Nanobody mutations against a Mucilaginibacter DUF4367 protein

A site built largely from β-strands poses a chemical problem: a binder must cover its greasy patches while compensating its polar and charged groups for the water they lose. Here the site belongs to a DUF4367 domain-containing protein from Mucilaginibacter, and the binder is a 125-residue nanobody. All structures and binding effects below come from computation, not measurement.

Target sequence, possibly one domain of the protein: MEDYGYPVIGFGLEYGSRLIYCEAVMKDGHYDVLFDGKWMASIAYNDHWDWMLDSGMILPEETIAEIGLRIESHYQ

Starting nanobody: EVQLVESGGGVVQPGGSLRLSCAASGFTLSNSEMYWYRQAAGIERELIAYIEYDGGAAYVDSVKGRFTISRDNSENTMYLQMNSLRAEDTGLYYCARPSVSDEGSEDYTVRLDHWGQGTLVTVSS

Numbering is sequential along each chain and follows no antibody scheme. Residues are the binder's unless marked as the target's. Each mutant is made from, and compared with, the working design, meaning the best so far.

1. Problem: Should the combination E33->I, S105->N and L112->F be avoided? Solution: Yes, predicted binding drops sharply, and no reliable pose emerges. In CDR1, E33 hydrogen-bonds to the backbone of target G12 and forms a salt bridge with target R70; isoleucine's side chain can do neither. In CDR3, L112 rests against target Y21, while S105 has no lasting contact. Losing E33 is a plausible cause, though it is not tested alone.

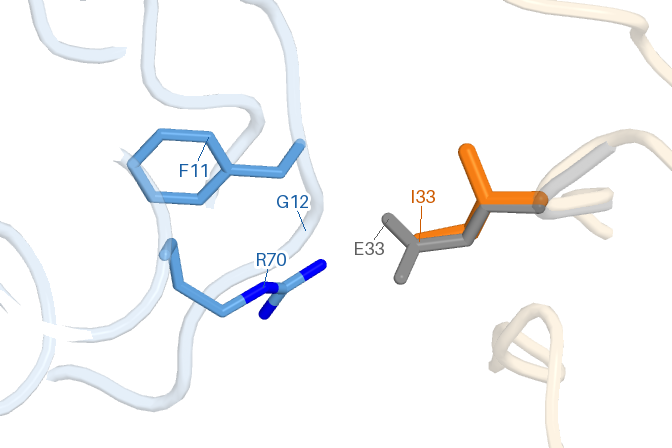
E33->I overlaid on the earlier pose near target F11, G12 and R70, with the old side chain gray, the new one orange and target residues blue. These views use one predicted model apiece and draw its polar contacts as dashes; the text goes by what most predictions agree on, which may be fewer bonds.

2. Problem: If Y35->D were made, would you call the result a stronger or weaker binder? Solution: Much weaker, by prediction, with no dependable pose. Y35 in CDR1 hydrogen-bonds to the backbone of target G12 and lies against target Y21. Aspartate is probably too short for either role, and its charge is costly to bury.

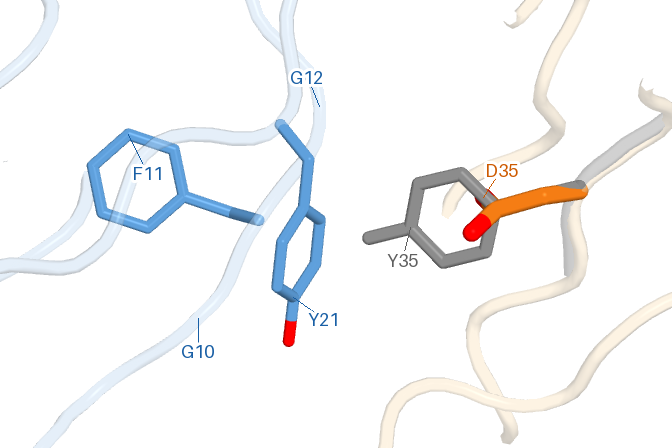
Y35->D overlaid on the earlier pose, with target G10, F11, G12 and Y21.

3. Problem: Describe how the mutant with E33->N, E52->W and E106->Y binds compared with the working design. Solution: It is predicted to bind far more weakly and cannot be placed with confidence. Beforehand, E52 in CDR2 only grazes target R70, and E106 in CDR3 has no steady partner. Asparagine cannot keep the salt bridge of E33, which again casts suspicion on that position, although the bulky tryptophan may contribute.

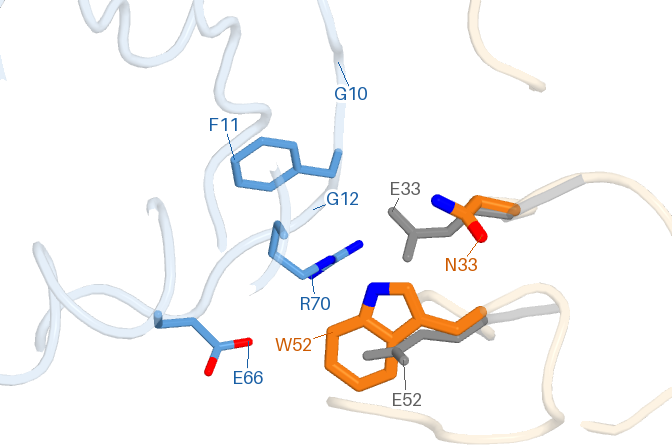
E33->N and E52->W overlaid on the earlier pose, near target G12, E66 and R70.

4. Problem: In your opinion, does E52->R push affinity up or down? Solution: Up, the model predicts. A glutamate that brushes target R70 becomes an arginine, putting positive charge near positive charge. That would normally repel, so the contacts do not explain the gain. R52 enters the working design.

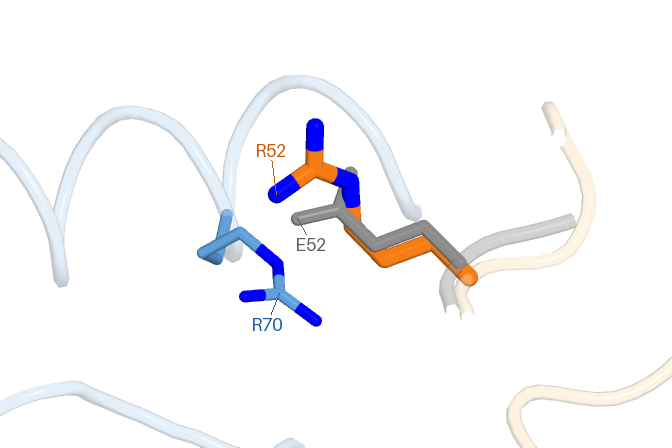
E52->R beside target R70.

5. Problem: Should T109->S be avoided? Solution: Not necessarily; it is computed to be about neutral. Neither side chain at this CDR3 position holds a contact with the target, so the lost methyl group seems to matter little. T109 stays.

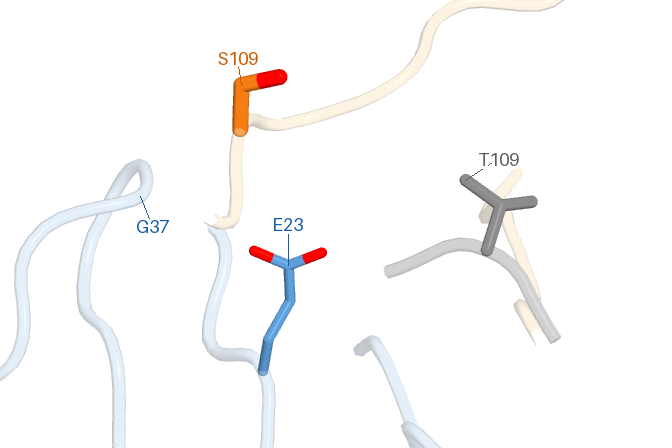
T109->S with target E23 and G37, the old binder overlaid on the new pose.

6. Problem: If Y59->F and E106->K were made, would you expect a stronger or weaker binder? Solution: Neither; predicted binding is comparable. Y59 in CDR2 skims target E14 and L19, and F59 skims only the latter. Position 106 stays unengaged with either charge. Both positions appear peripheral, and neither mutation is kept.

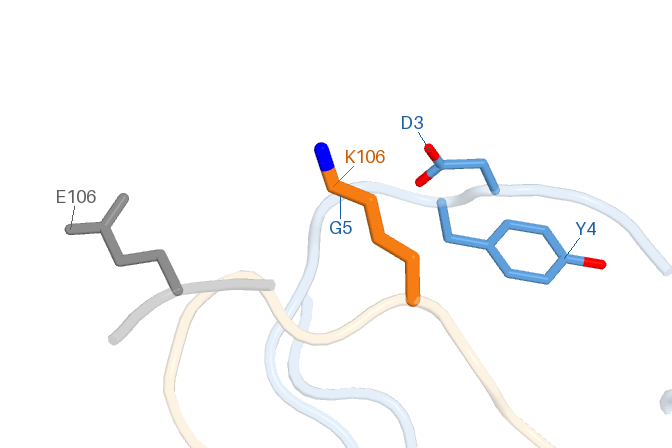
E106->K with target D3, Y4 and G5, the old binder overlaid on the new pose.

7. Problem: How does the mutant with R52->H and V110->I compare with the working design? Solution: It binds more weakly in the model and is set aside. H52 makes slight contact with target R70. V110 in CDR3 sits against target V8 and E23, whereas I110, in a shifted pose, only brushes target V8, G10, Y21 and E23. The larger side chain may fit poorly, or the benefit of R52 may be lost.

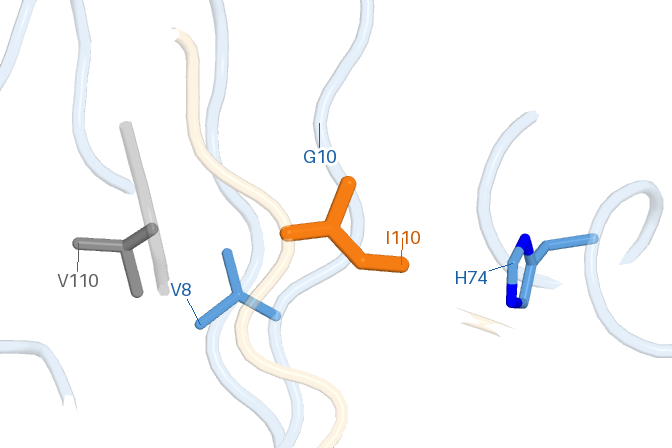
V110->I with target V8, G10 and H74, the old binder overlaid on the new pose.

8. Problem: Would you say V100->K moves affinity up or down? Solution: Neither direction, it seems from the prediction. V100 in CDR3 hardly reaches target V8, and lysine finds no steady partner, so there is apparently little to lose or gain. V100 stays.

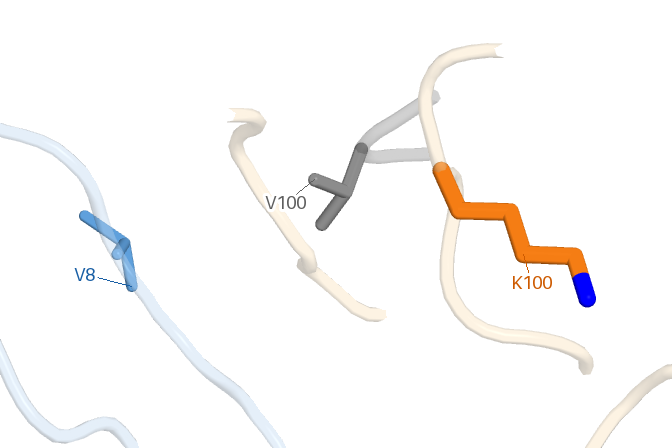
V100->K near target V8.

9. Problem: Should P98->Q together with T109->S be avoided? Solution: No, the pair boosts predicted binding. P98 in CDR3 leans on target Y21, whereas Q98 hydrogen-bonds to that residue and to the backbone of target G10. The pose shifts: S109 meets target V8 and hydrogen-bonds to its backbone, V110 pairs backbone to backbone with target V8 and G10, and Y108 reaches target H74. CDR3 thus resembles an added strand. Since T109->S alone is neutral in mutant 5, glutamine probably drives the change, perhaps helped by serine. Both are carried forward.

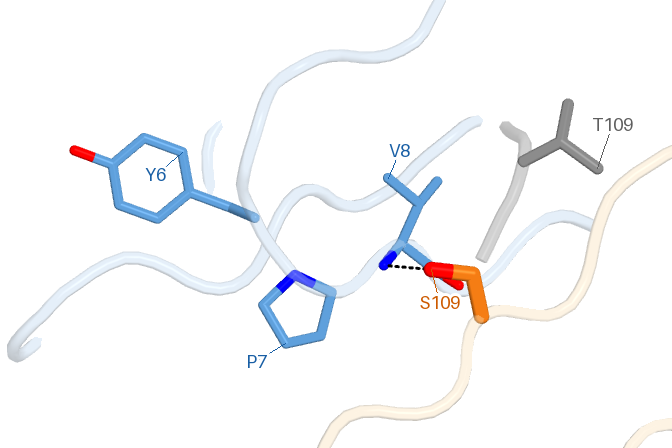
T109->S with target Y6, P7 and V8, the old binder overlaid on the new pose.

10. Problem: With A58->E, Y59->W and L112->W, would you call the binder stronger or weaker? Solution: Weaker, as modelled. In CDR2, A58 touches target E14, and E58 brings a like charge beside it. W59 remains marginal, while W112 loses the packing and backbone hydrogen bond that L112 makes with target Y21. The pose moves, and S99 and V100 gain contacts, but Y35, V60 and D61 lose theirs with target G12, R18 and S17, respectively. Repulsion and bulk may both play a part; nothing is kept.

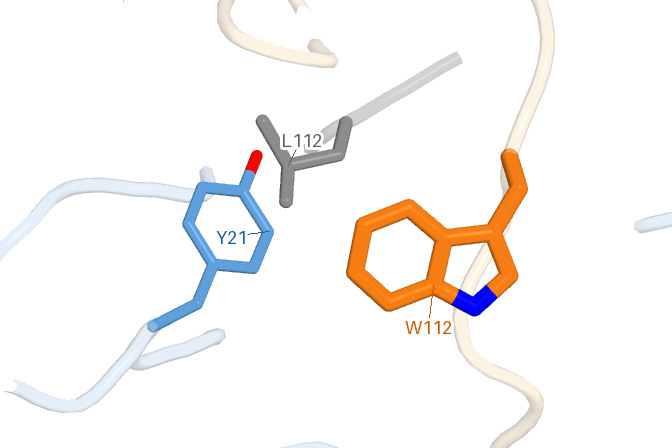
L112->W with target Y21, the old binder overlaid on the new pose.

11. Problem: Describe the binding of the Y50->S, Q98->W mutant relative to the working design. Solution: It is expected to be far weaker. Y50 in CDR2 covers target G12 and L19 and hydrogen-bonds to the former's backbone; serine scarcely reaches them. W98 lies against target Y21 but lacks glutamine's hydrogen bonds. In the altered pose, Y35 and S109 also lose their bonds to the target backbone. Either mutation could be responsible, and both are dropped.

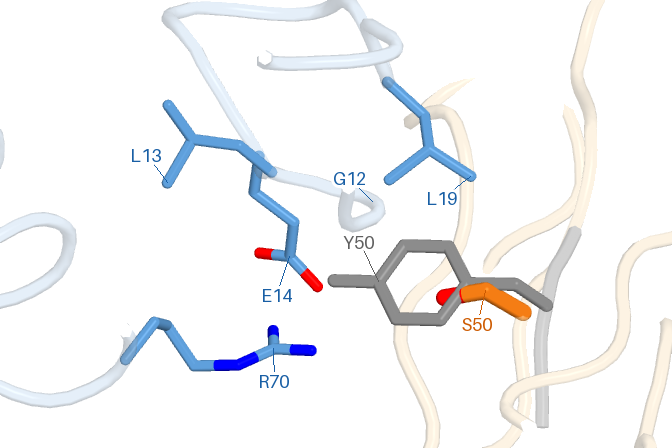
Y50->S among target G12, L13, E14, L19 and R70.

12. Problem: In your view, do Y50->F, R52->E and L112->I push affinity up or down? Solution: Up, by computation. F50 covers target G12, L13 and L19, a largely nonpolar patch that may suit a plain ring, although neither it nor Y35 now hydrogen-bonds to target G12. E52 removes the like charge near target R70, but the reverse change is favored in mutant 4. I112 preserves leucine's contacts with target Y21. The credit cannot be divided, and all three join the working design.

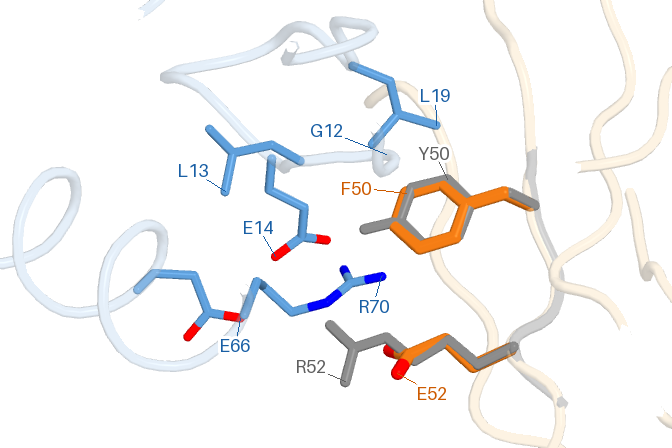
Y50->F and R52->E near target G12, L13, L19 and R70.

13. Problem: Should the set F50->Y, Y108->F and V110->G be avoided? Solution: Yes, modelled binding falls steeply. Y50 regains its hydrogen bond to target G12, and F108 settles against target P7, V8 and H74. However, G110 loses valine's packing with target I9 and H74 and its backbone bond to target G10, while S109 and I112 also lose hydrogen bonds. Flexible glycine may loosen this stretch of CDR3, though its effect is not isolated.

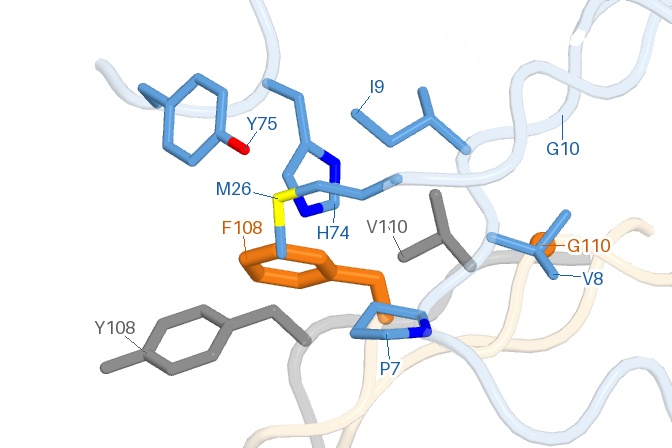
V110->G and Y108->F near target P7, V8, I9, G10 and H74.

14. Problem: If F50->K were made, would the binder be stronger or weaker? Solution: Far weaker in prediction, with no trustworthy pose. Lysine replaces the ring that covers target G12, L13 and L19, and this nonpolar patch probably offers nothing to offset burying a charge.

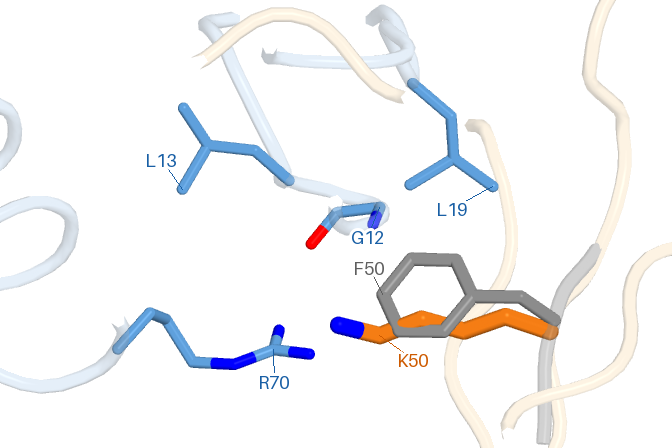
F50->K overlaid on the earlier pose, with target G12, L13, L19 and R70.

15. Problem: Describe how the E52->K, S109->T mutant compares with the working design. Solution: It is predicted to bind about equally well. K52 puts a like charge near target R70. T109 loses serine's packing against target V8 but keeps the hydrogen bond to its backbone, suggesting that either hydroxyl side chain can serve. Neither mutation is adopted.

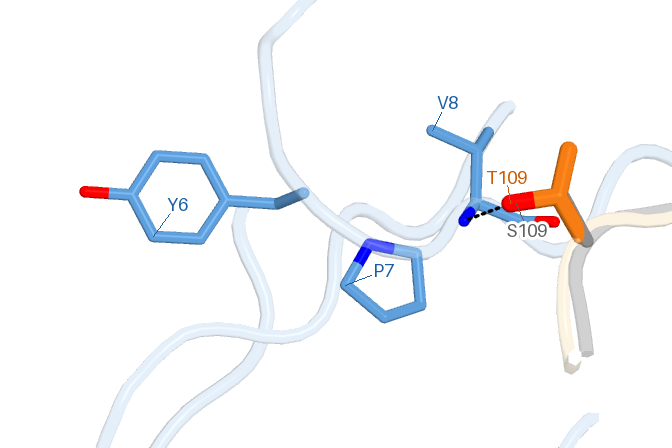
S109->T beside target Y6, P7 and V8.

16. Problem: Do you think E52->Q and A58->K raise or lower affinity? Solution: Neither, the calculation suggests. Q52, like glutamate, just brushes target R70. K58 adds a salt bridge with target E14, but the cost of taking water from the charges may cancel the benefit. The working design is unchanged.

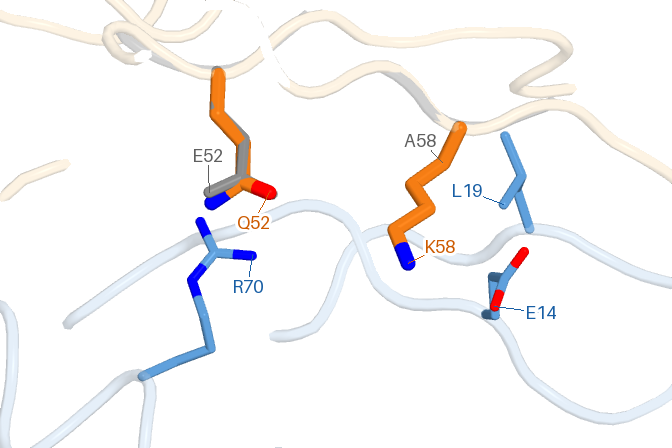
A58->K and E52->Q with target E14, L19 and R70.

17. Problem: Should R111->Y be avoided? Solution: Yes, computed binding drops greatly. R111 in CDR3 nestles against target M1, Y4 and V8, hydrogen-bonds to the backbone of target E2 and forms a salt bridge with target E23. Tyrosine retains contact only with target M1. This acidic region appears to need arginine's reach and positive charge.

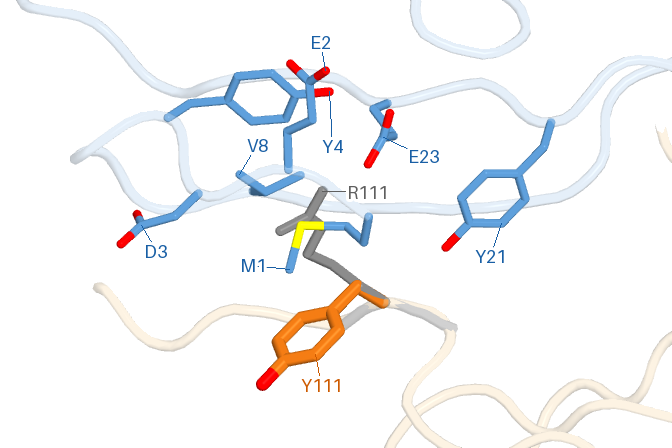
R111->Y among target M1, E2, Y4, V8 and E23.

18. Problem: Would Q98->P, D102->S and V110->G give a stronger or weaker binder? Solution: Much weaker, the model says. Proline loses glutamine's hydrogen bond to target G10, G110 no longer pairs with the backbone of target V8 and G10, and S109 releases target V8. Position 102 in CDR3 has no stable contact either way, so the other two mutations are the likelier causes.

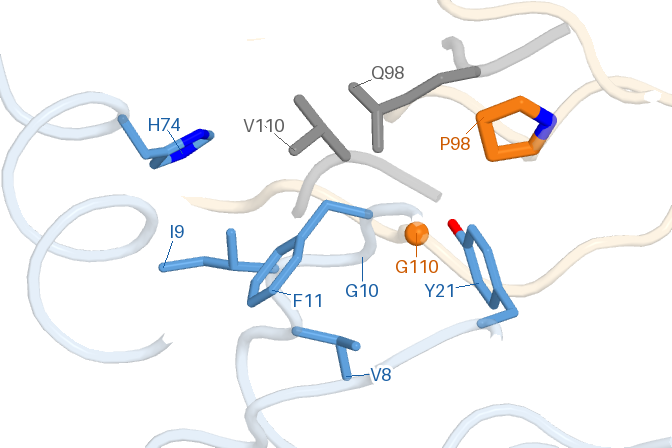
V110->G and Q98->P near target V8, I9, G10, Y21 and H74.

19. Problem: Which way would you expect F50->Y with Q98->P to push affinity? Solution: Down, by a large predicted margin. Y50 and Y35 regain hydrogen bonds to target G12, but P98 loses the bond to target G10. S109 and V110 let go of the backbone of target V8, which pairs with D107 instead. Because Y50 coexists with the strand-like pairing in mutant 9, proline is the likelier cause, though it is not tested alone.

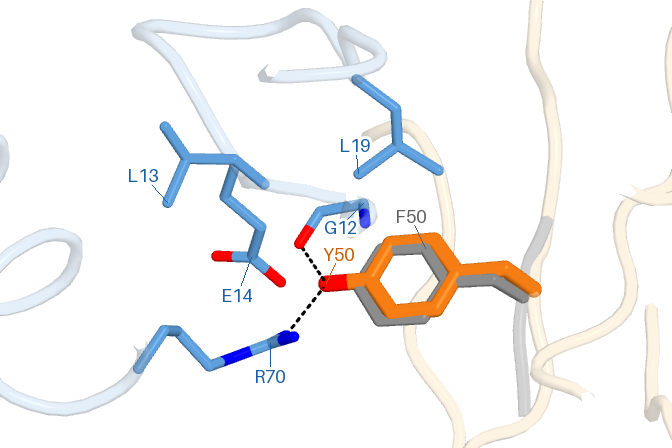
F50->Y among target G12, L13, E14, L19 and R70.

The best design overall is mutant 12, which differs from the start by Y50->F, P98->Q, T109->S and L112->I, with glutamate back at position 52. It is predicted to bind far better than the start, and its interface is modelled with confidence.

Final nanobody: EVQLVESGGGVVQPGGSLRLSCAASGFTLSNSEMYWYRQAAGIERELIAFIEYDGGAAYVDSVKGRFTISRDNSENTMYLQMNSLRAEDTGLYYCARQSVSDEGSEDYSVRIDHWGQGTLVTVSS

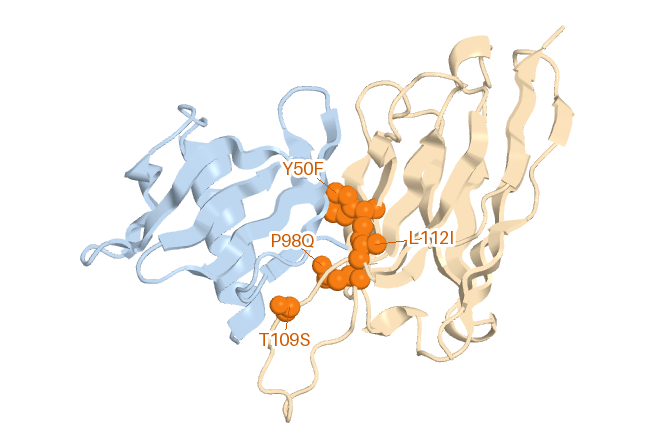
The final complex, with the target pale blue, the binder pale orange and side chains that differ from the start as orange spheres.

For this target, the predictions favor a CDR3 that runs along the backbone of target V8 to G10. That calls for a hydrogen-bonding glutamine at binder position 98, a small hydroxyl side chain at 109, valine at 110, arginine at 111 facing target E23, and isoleucine or leucine at 112 against target Y21.

Elsewhere they favor E33 opposite target R70, Y35 against target Y21, and an aromatic ring at 50 over target G12, L13 and L19. Framework residues L47, V60, D61 and K64 extend the interface but are never varied. Positions 59, 100 and 106 appear tolerant, and 52 follows no simple charge rule.

The predictions argue most directly against aspartate at 35, lysine at 50 and tyrosine at 111. Combined mutations suggest, less firmly, avoiding loss of the charge at 33, serine at 50, glutamate at 58, proline or tryptophan at 98, glycine or isoleucine at 110, and bulky aromatics at 112.